Designing a minibinder against dihydrofolate reductase

The target was dihydrofolate reductase from a Gammaproteobacteria bacterium: MLPRNGTPLRGAIVAMTHDRVIGLDNGIPWHYPEDLRRFKQRTINSTVVMGRVTWESIGKRPLVNRRNIVISRHPLQNVEWYPDPDSALAQCESEDTWIIGGAQIYQATMDWITLLDITLVPDRIESDQAVCFPQIDENLWQLQSKTVLENSQLENRIYRK

The starting binder was: MKLVKKPAVKIKDENGEDVYWDFESGEKLKLPKDAKIRYPDIPGYSKKNPNADMVIVTYEEEE

Predicted starting complex, target first:
């Protein structure tokens, strides 16, 4: 499913509601163990790029067997970091890369991304604090696959430009 | 003994009891009774969903 030969992957991986909610101000309102297992399987042996808030939410602990890059306006300890998205992405041109959040990072990198790995969760979030994944233009993004994760309510979709 | 500190997700089971899952592996954690559970150190962080939370677990385990 993911190409390993030729052009490196420029992916985003995200779990969201059917109306694109990926979290509330500073928290994720759902978690599914089967999605966590899939996330690891998809991102292992690649580079992951995240914002500072996401880095802190995982305890400032690098995801193992992946190159971890954090975007932060201020220096960070014990992790590879860059002050802005363009500086971070310049380090990823020759390797498979996943943008893993948060919302501001997805928004800032959307033009660079060529593959979306989206897990749709059944949750409904009615909050003015909701934070959303960017709008997905159907004229630009082509649906490549739909998969229902076994023994779950979760549907995964892969889109390509 | 070594100190373990890692992200986990707290999810209530069918009996309303908290179950913790390793954030990285997605596997169920068997935490000792004295494990410490803290919310992530993020400015402005607040608990928004009583049924599922990202947390940091800290405990000792044998080497």
């Amino acid at each position: 499913m993911l190409p390993r030969n030729g052009t490196p992957l420029r992916g985003a991986i995200v779990a969201m509601t059917h109306d694109r909610v990926i979290g509330l101000d500073n928290g994720i309102p759902w978690h599914y163990p089967e999605d966590l297992r899939r996330f690891k399987q998809r991102t292992i042996n690649s580079t992951v790029v995240m914002g500072r808030v996401t880095w802190e939410s995982i305890g400032k602990r690098p995801l193992v067997n992946r190159r971890n890059i954090v975007i932060s306006r201020h220096p960070l300890q014990n992790v590879e970091w860059y002050p802005d998205p363009d500086s971070a992405l310049a380090q990823c041109e020759s390797e498979d890369t996943w943008i893993i959040g948060g919302a501001q990072i997805y928004q800032a990198t959307m033009d660079w991304i060529t593959l979306l790995d989206i897990t749709l969760v059944p949750d409904r979030i009615e909050s003015d604090q909701a934070v959303c994944f960017p709008q997905i233009d159907e004229n630009l993004w082509q649906l490549q696959s739909k998969t229902v994760l076994e023994n779950s309510q979760l549907e995964n979709r892969i889109y390509r430009k | 003994m070594k100190l373990v500190k890692k992200p986990a997700v707290k999810i209530k089971d069918e009996n309303g009891e908290d179950v913790y899952w390793d954030f990285e592996s997605g596997e169920k954690l068997k935490l000792p009774k004295d494990a410490k559970i803290r919310y992530p150190d993020i400015p402005g962080y607040s608990k928004k969903n009583p049924n599922a939370d990202m947390v940091i677990v800290t405990y000792e385990e044998e080497e």

Every structure and binding effect described here is a computational prediction, not a measurement.

Trial 1. The edits I11D, E24Q, K48E and A52E ranked far worse than the starting design. The variant could not be placed reliably on the target. Binder I11 had rested against target H31 and P33, and binder E24 had formed a salt bridge with target R66, while K48 and A52 had made little or no contact. Charging a nonpolar contact and neutralizing a salt bridge were both plausible costs, but neither was tested alone.

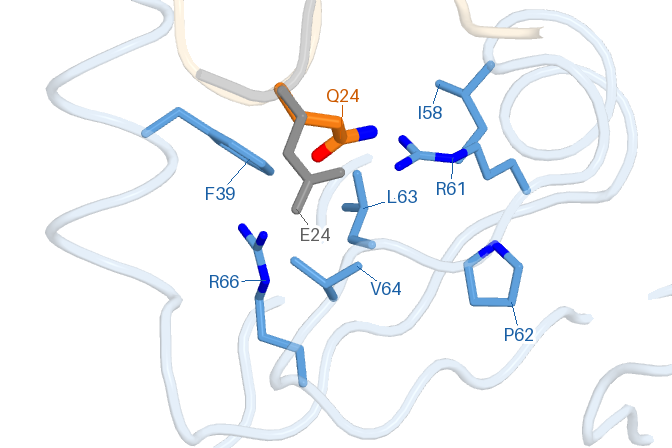
E24Q near target L63, V64 and R66, with the variant laid onto the earlier pose, the old side chain gray, the new one orange and target residues blue. Each close-up shows one of several predicted models, with close polar atoms joined by dashes; only those that persist from model to model count as bonds in the text.

Trial 2. With V9H alone, predicted affinity fell sharply. The valine, on the binder's first strand, had sat against target H31 and L36, and the histidine variant found no dependable pose. A larger, more polar ring probably fitted poorly in a space suited to a compact hydrophobic group.

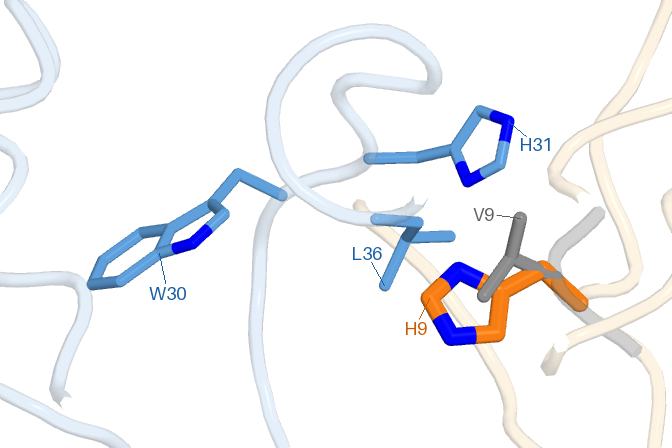
V9H beside target W30, H31 and L36.

Trial 3. W21I, F23L, P40L and S46Y together were computed to be strongly unfavorable. Binder W21 had covered target P33, F23 had lain against target L36 and I58, and binder P40 had met target S57; S46 had no lasting contact. No convincing complex remained. The smaller aliphatic side chains may have failed to fill the space of the aromatic rings, though the other edits could also have contributed.

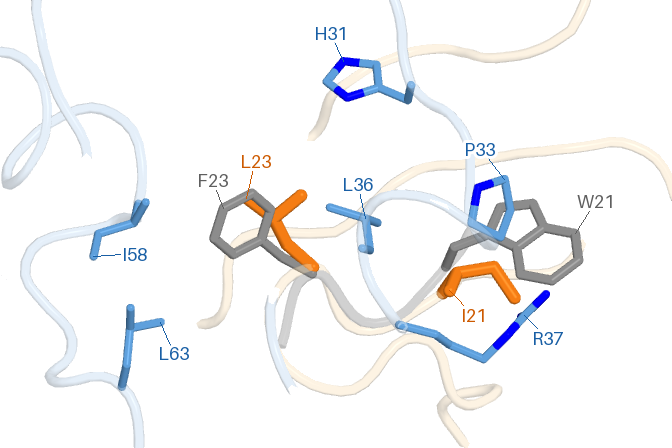
F23L and W21I near target H31, P33, L36 and I58.

Trial 4. The combination of E24D, K47S, P50L and N51K ranked better and became the current lead. Binder E24 had touched target L63, hydrogen-bonded to the V64 backbone and paired with R66. The shorter aspartate gave up L63 and V64 but formed salt bridges with both target K40 and R66. Binder L50 reached target L24 and G27, which the proline had not, and binder K51 paired with target D123. S47 stayed clear of the target, while binder W21 gained a hydrogen bond to target H31. Better charge pairing and extra nonpolar contact could each have helped, so no single edit could take the credit.

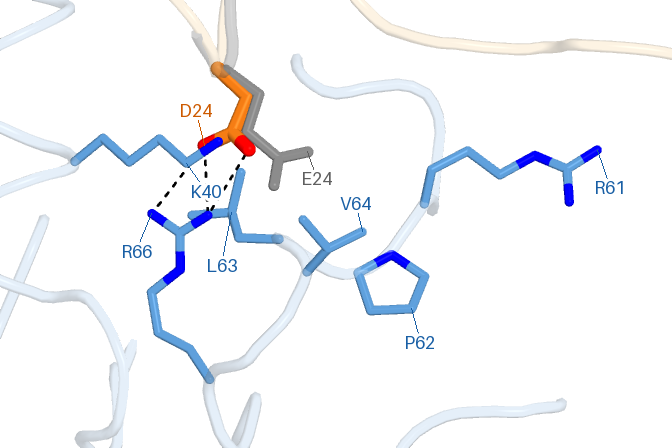
E24D among target K40, L63, V64 and R66.

Trial 5. P7L, F23Y, G26Y and S46Y made the modelled interaction much weaker, leaving the binding pose uncertain. In the current lead, binder P7 touched target I58, F23 nestled among target L36, I58 and L63, and the backbone of binder G26 hydrogen-bonded to target R37. A hydroxyl in that hydrophobic patch might have been costly, as might a bulky ring in place of a flexible glycine. The trial could not separate these effects.

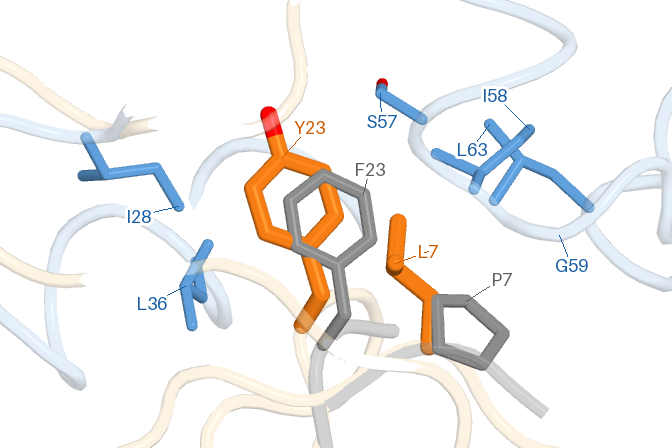
F23Y and P7L near target L36, I58 and L63, with the variant laid onto the earlier pose.

Trial 6. The P43I variant was predicted to bind far more weakly. It had no reliable pose, even though binder P43 had made no persistent contact with the target, so lost contacts did not explain the result. Proline restricts the backbone, and this one may have shaped the loop carrying the binder's contact residues I42 and Y45.

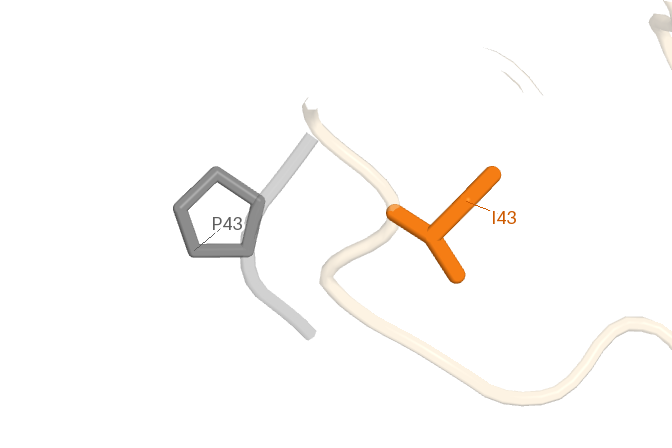
P43I, with the variant laid onto the earlier pose and no target residue close enough to be drawn.

Trial 7. D24Y ranked far below the current lead. Binder D24 had paired with target K40 and R66, and with tyrosine there the complex could no longer be modelled with confidence. A bulky neutral ring cannot form those salt bridges. Since both glutamate and aspartate had supported a pose, this site appeared to favor a negative charge.

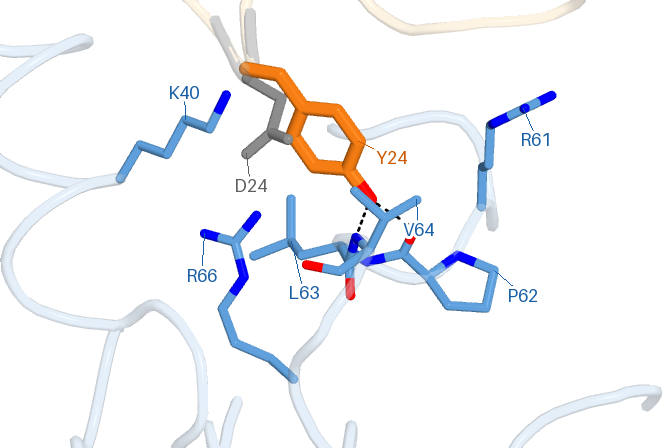
D24Y near target K40 and R66.

Trial 8. L50H left predicted affinity about unchanged and was not carried forward. The binder's leucine had lain against target L24 and G27. Histidine kept G27, added D25 and hydrogen-bonded to the backbone of target L24, while elsewhere the bond between binder W21 and target H31 was among the contacts lost. Gains and losses may have balanced, and this target loop seemed to accept either a polar or a nonpolar partner.

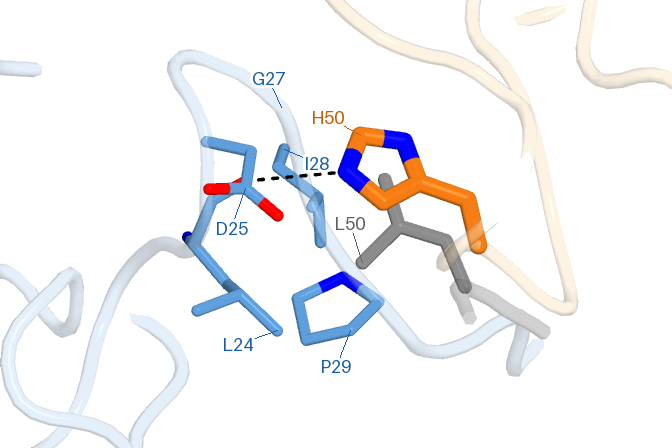
L50H beside target L24, D25 and G27.

Trial 9. After I11T, W21Y, D22N and S46M, the modelled interaction became much weaker and no trustworthy pose emerged. Binder I11 and W21 had both leaned on target H31, with W21 also hydrogen-bonding to it and covering P33. Binder D22 had only grazed target L36, and S46 had stood apart. Shrinking both partners of H31 was a plausible cause, although no edit was isolated.

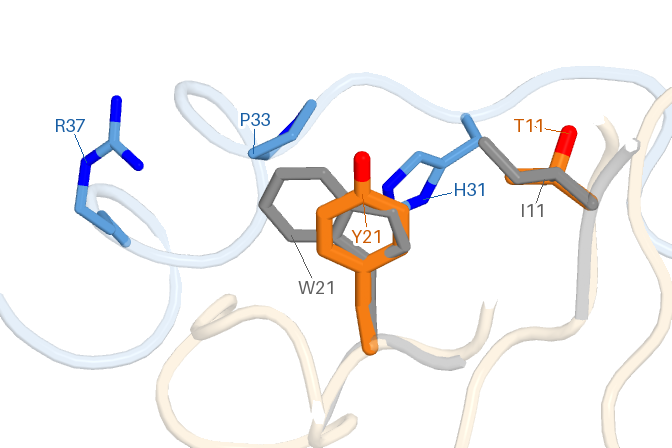
W21Y and I11T near target H31 and P33.

Trial 10. W21L on its own was computed to be highly unfavorable. The tryptophan, on the binder's second strand, had spanned target H31 and P33; the leucine variant had no settled position on the target. Leucine is hydrophobic but lacks the broad flat ring and its hydrogen-bond donor. Hydrophobicity alone was evidently not enough, which also fitted the earlier variants containing W21I and W21Y.

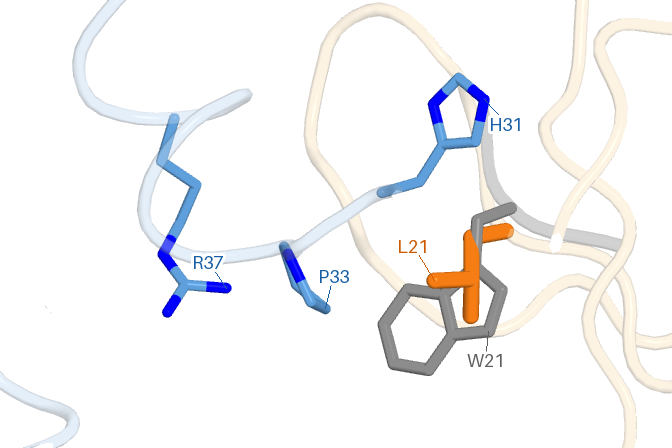
W21L beside target H31, P33 and R37.

Trial 11. With S46P, predicted affinity rose, and the variant became the current lead. Neither serine nor proline held a contact with the target at this binder loop position. Binder L50 gained target P29, while binder M54 and I56 lost target I28 and I58, respectively. The hydrogen bond from binder W21 to target H31 also disappeared, suggesting that it was dispensable. These shifts did not clearly explain the gain, but proline may have stiffened the loop in a useful shape.

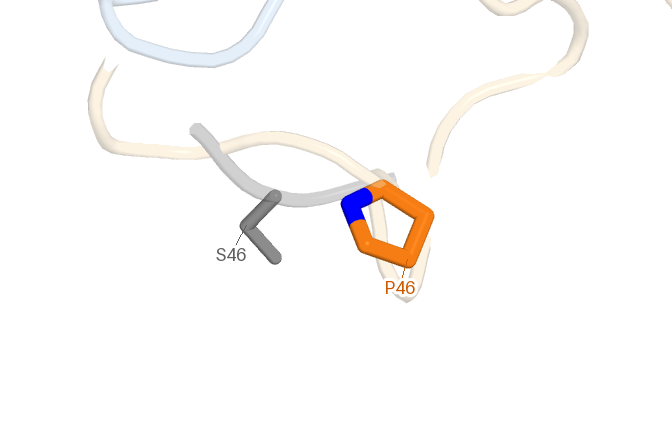
S46P, with no target residue close enough to be drawn.

Trial 12. P43Y ranked much worse than the current lead. The tyrosine only brushed target D25 and N26, and binder L50 and M54 gained contact with target I28, so the contacts gave no clear reason for the drop. Both an aliphatic and an aromatic replacement had now fared badly at position 43, supporting the inference that the proline mattered for loop shape.

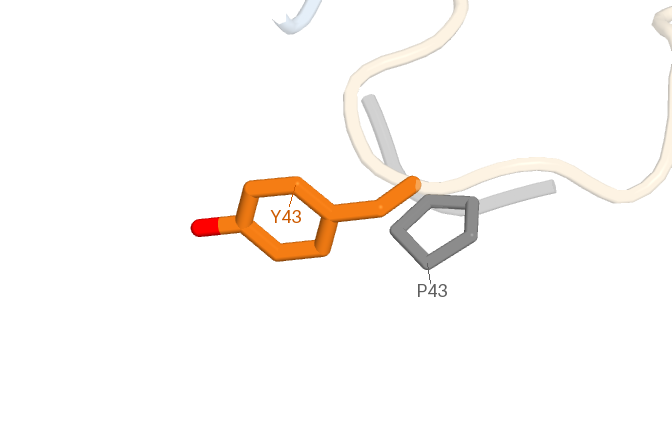
P43Y, with no target residue close enough to be drawn.

Trial 13. The D53Q variant was predicted to bind more tightly and took over as the current lead. Position 53, on the binder's fourth strand, had no sustained target contact before or after, but neighboring A52 now touched target W30. Removing the negative charge may have eased local repulsion or let the strand settle differently. The contacts did not establish a cause.

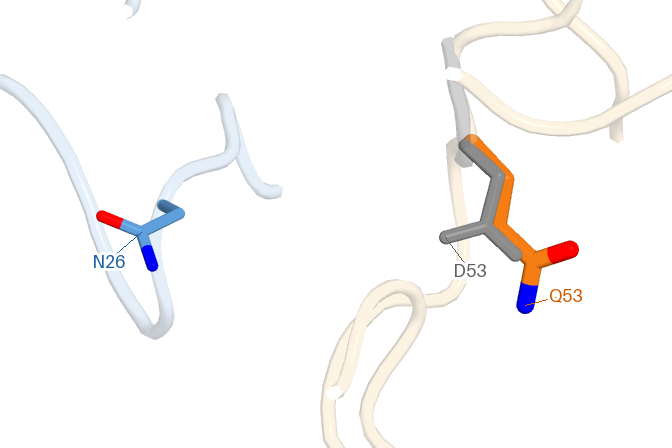
D53Q near target N26.

Trial 14. Y45N caused a large fall in predicted affinity. The binder's tyrosine had rested against target N26, whereas the shorter asparagine merely skimmed D25. Binder S47 also lost its hydrogen bond to target D25, and binder K5 and P7 lost contact with target R61. The ring probably helped seat the whole binder, since the losses extended beyond its own loop.

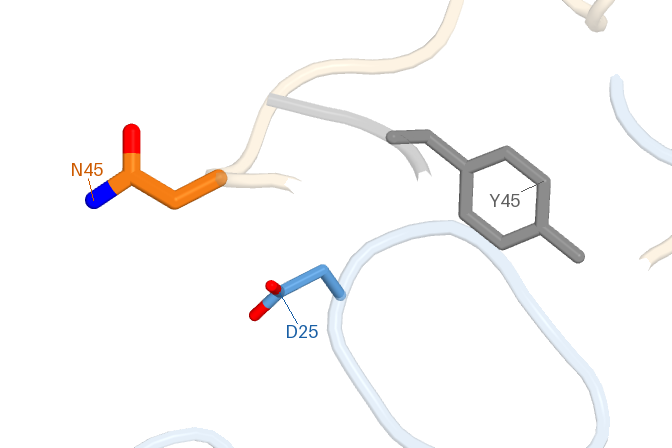
Y45N near target D25, with the old binder laid onto the new pose.

Trial 15. V9D, P40L, L50A and I56V together ranked far worse, with no credible pose. Binder V9 had contacted target H31, P40 had met target S57, L50 had stretched along target L24, G27 and P29, and binder I56 had touched target G59. A charge at position 9 was a reasonable suspect after V9H, but losing a proline and trimming hydrophobic side chains could also have hurt.

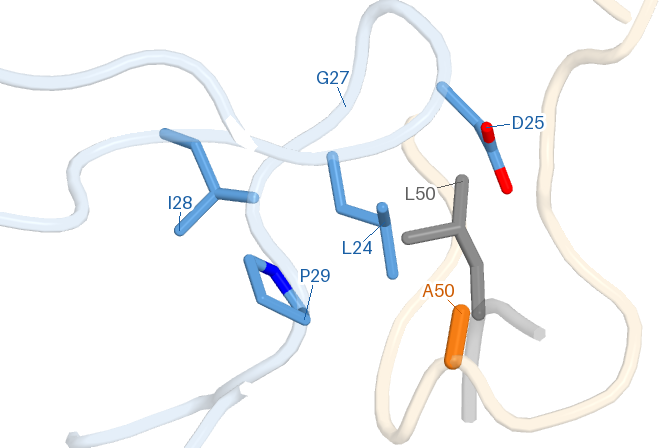
L50A near target L24, G27 and P29, with the variant laid onto the earlier pose.

Trial 16. V9I, I11T, L50D and A52F were computed to be very unfavorable as a set. Binder I9 and T11 still touched target H31, and F52 spread across target I28, P29, W30 and H31, where alanine had reached only W30. However, binder D50 retained only target G27, and binder S47 let go of target D25. The new acid may have been repelled by D25, or the phenylalanine may have displaced the loop. Wider contact at one position did not ensure a better design.

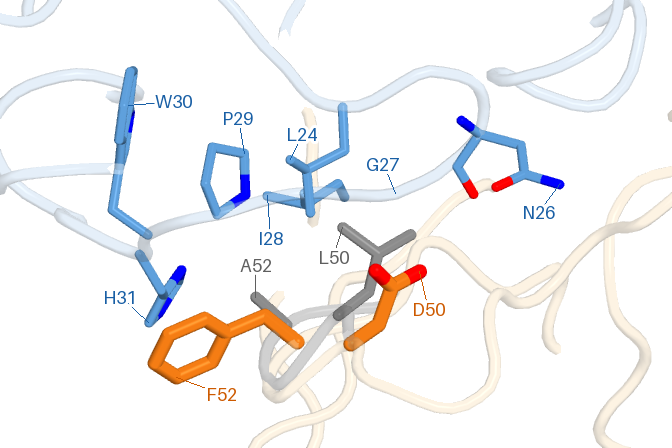
A52F and L50D along target L24 and G27 through H31.

Trial 17. With K5E, D22F, F23I and L50V, the binder was predicted to bind much more weakly. Binder E5 formed a salt bridge with target R61 but lost the backbone hydrogen bond that K5 had made, and F22 found no regular partner. Binder I23 only grazed target L36, I58 and L63, which phenylalanine had contacted firmly. Binder V50 traded target L24 and P29 for I28. Looser hydrophobic packing may have outweighed the new charge pair, though the individual effects remained unknown.

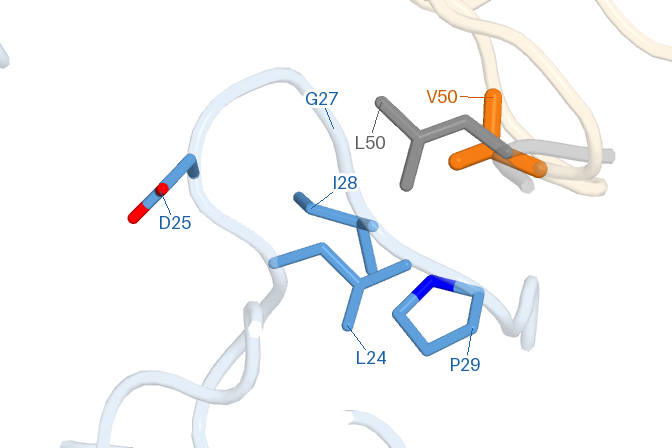
L50V beside target L24, G27, I28 and P29.

The best design overall came from trial 13 and carried E24D, S46P, K47S, P50L, N51K and D53Q. It ranked far better than the start, and its interface was predicted with confidence. Its sequence was: MKLVKKPAVKIKDENGEDVYWDFDSGEKLKLPKDAKIRYPDIPGYPSKNLKAQMVIVTYEEEE

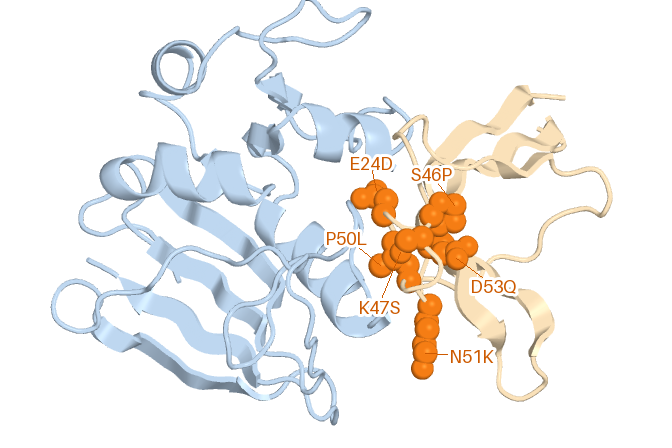
The whole final complex, with the target pale blue, the binder pale orange and side chains that differ from the start shown as orange spheres.

The predictions favored a binder that covered target H31 and P33 with a broad ring, W21, supported at H31 by the nonpolar V9 and I11. They favored an acid at binder position 24 facing target K40 and R66, and an aromatic Y45 against target N26. Binder F23 filled the hydrophobic patch of target L36, I58 and L63, although it was never changed alone. Along the target loop from L24 to P29, leucine and histidine served about equally at binder position 50. Away from direct contact, the predictions favored prolines at binder positions 43 and 46 and a neutral glutamine at 53.

The clearest things to avoid were histidine at binder position 9, smaller side chains at 21 or 45, a bulky neutral residue at 24, and replacement of P43. In these models, the target rewarded well-fitted rings and matched charges, probably helped by a binder loop that held its shape.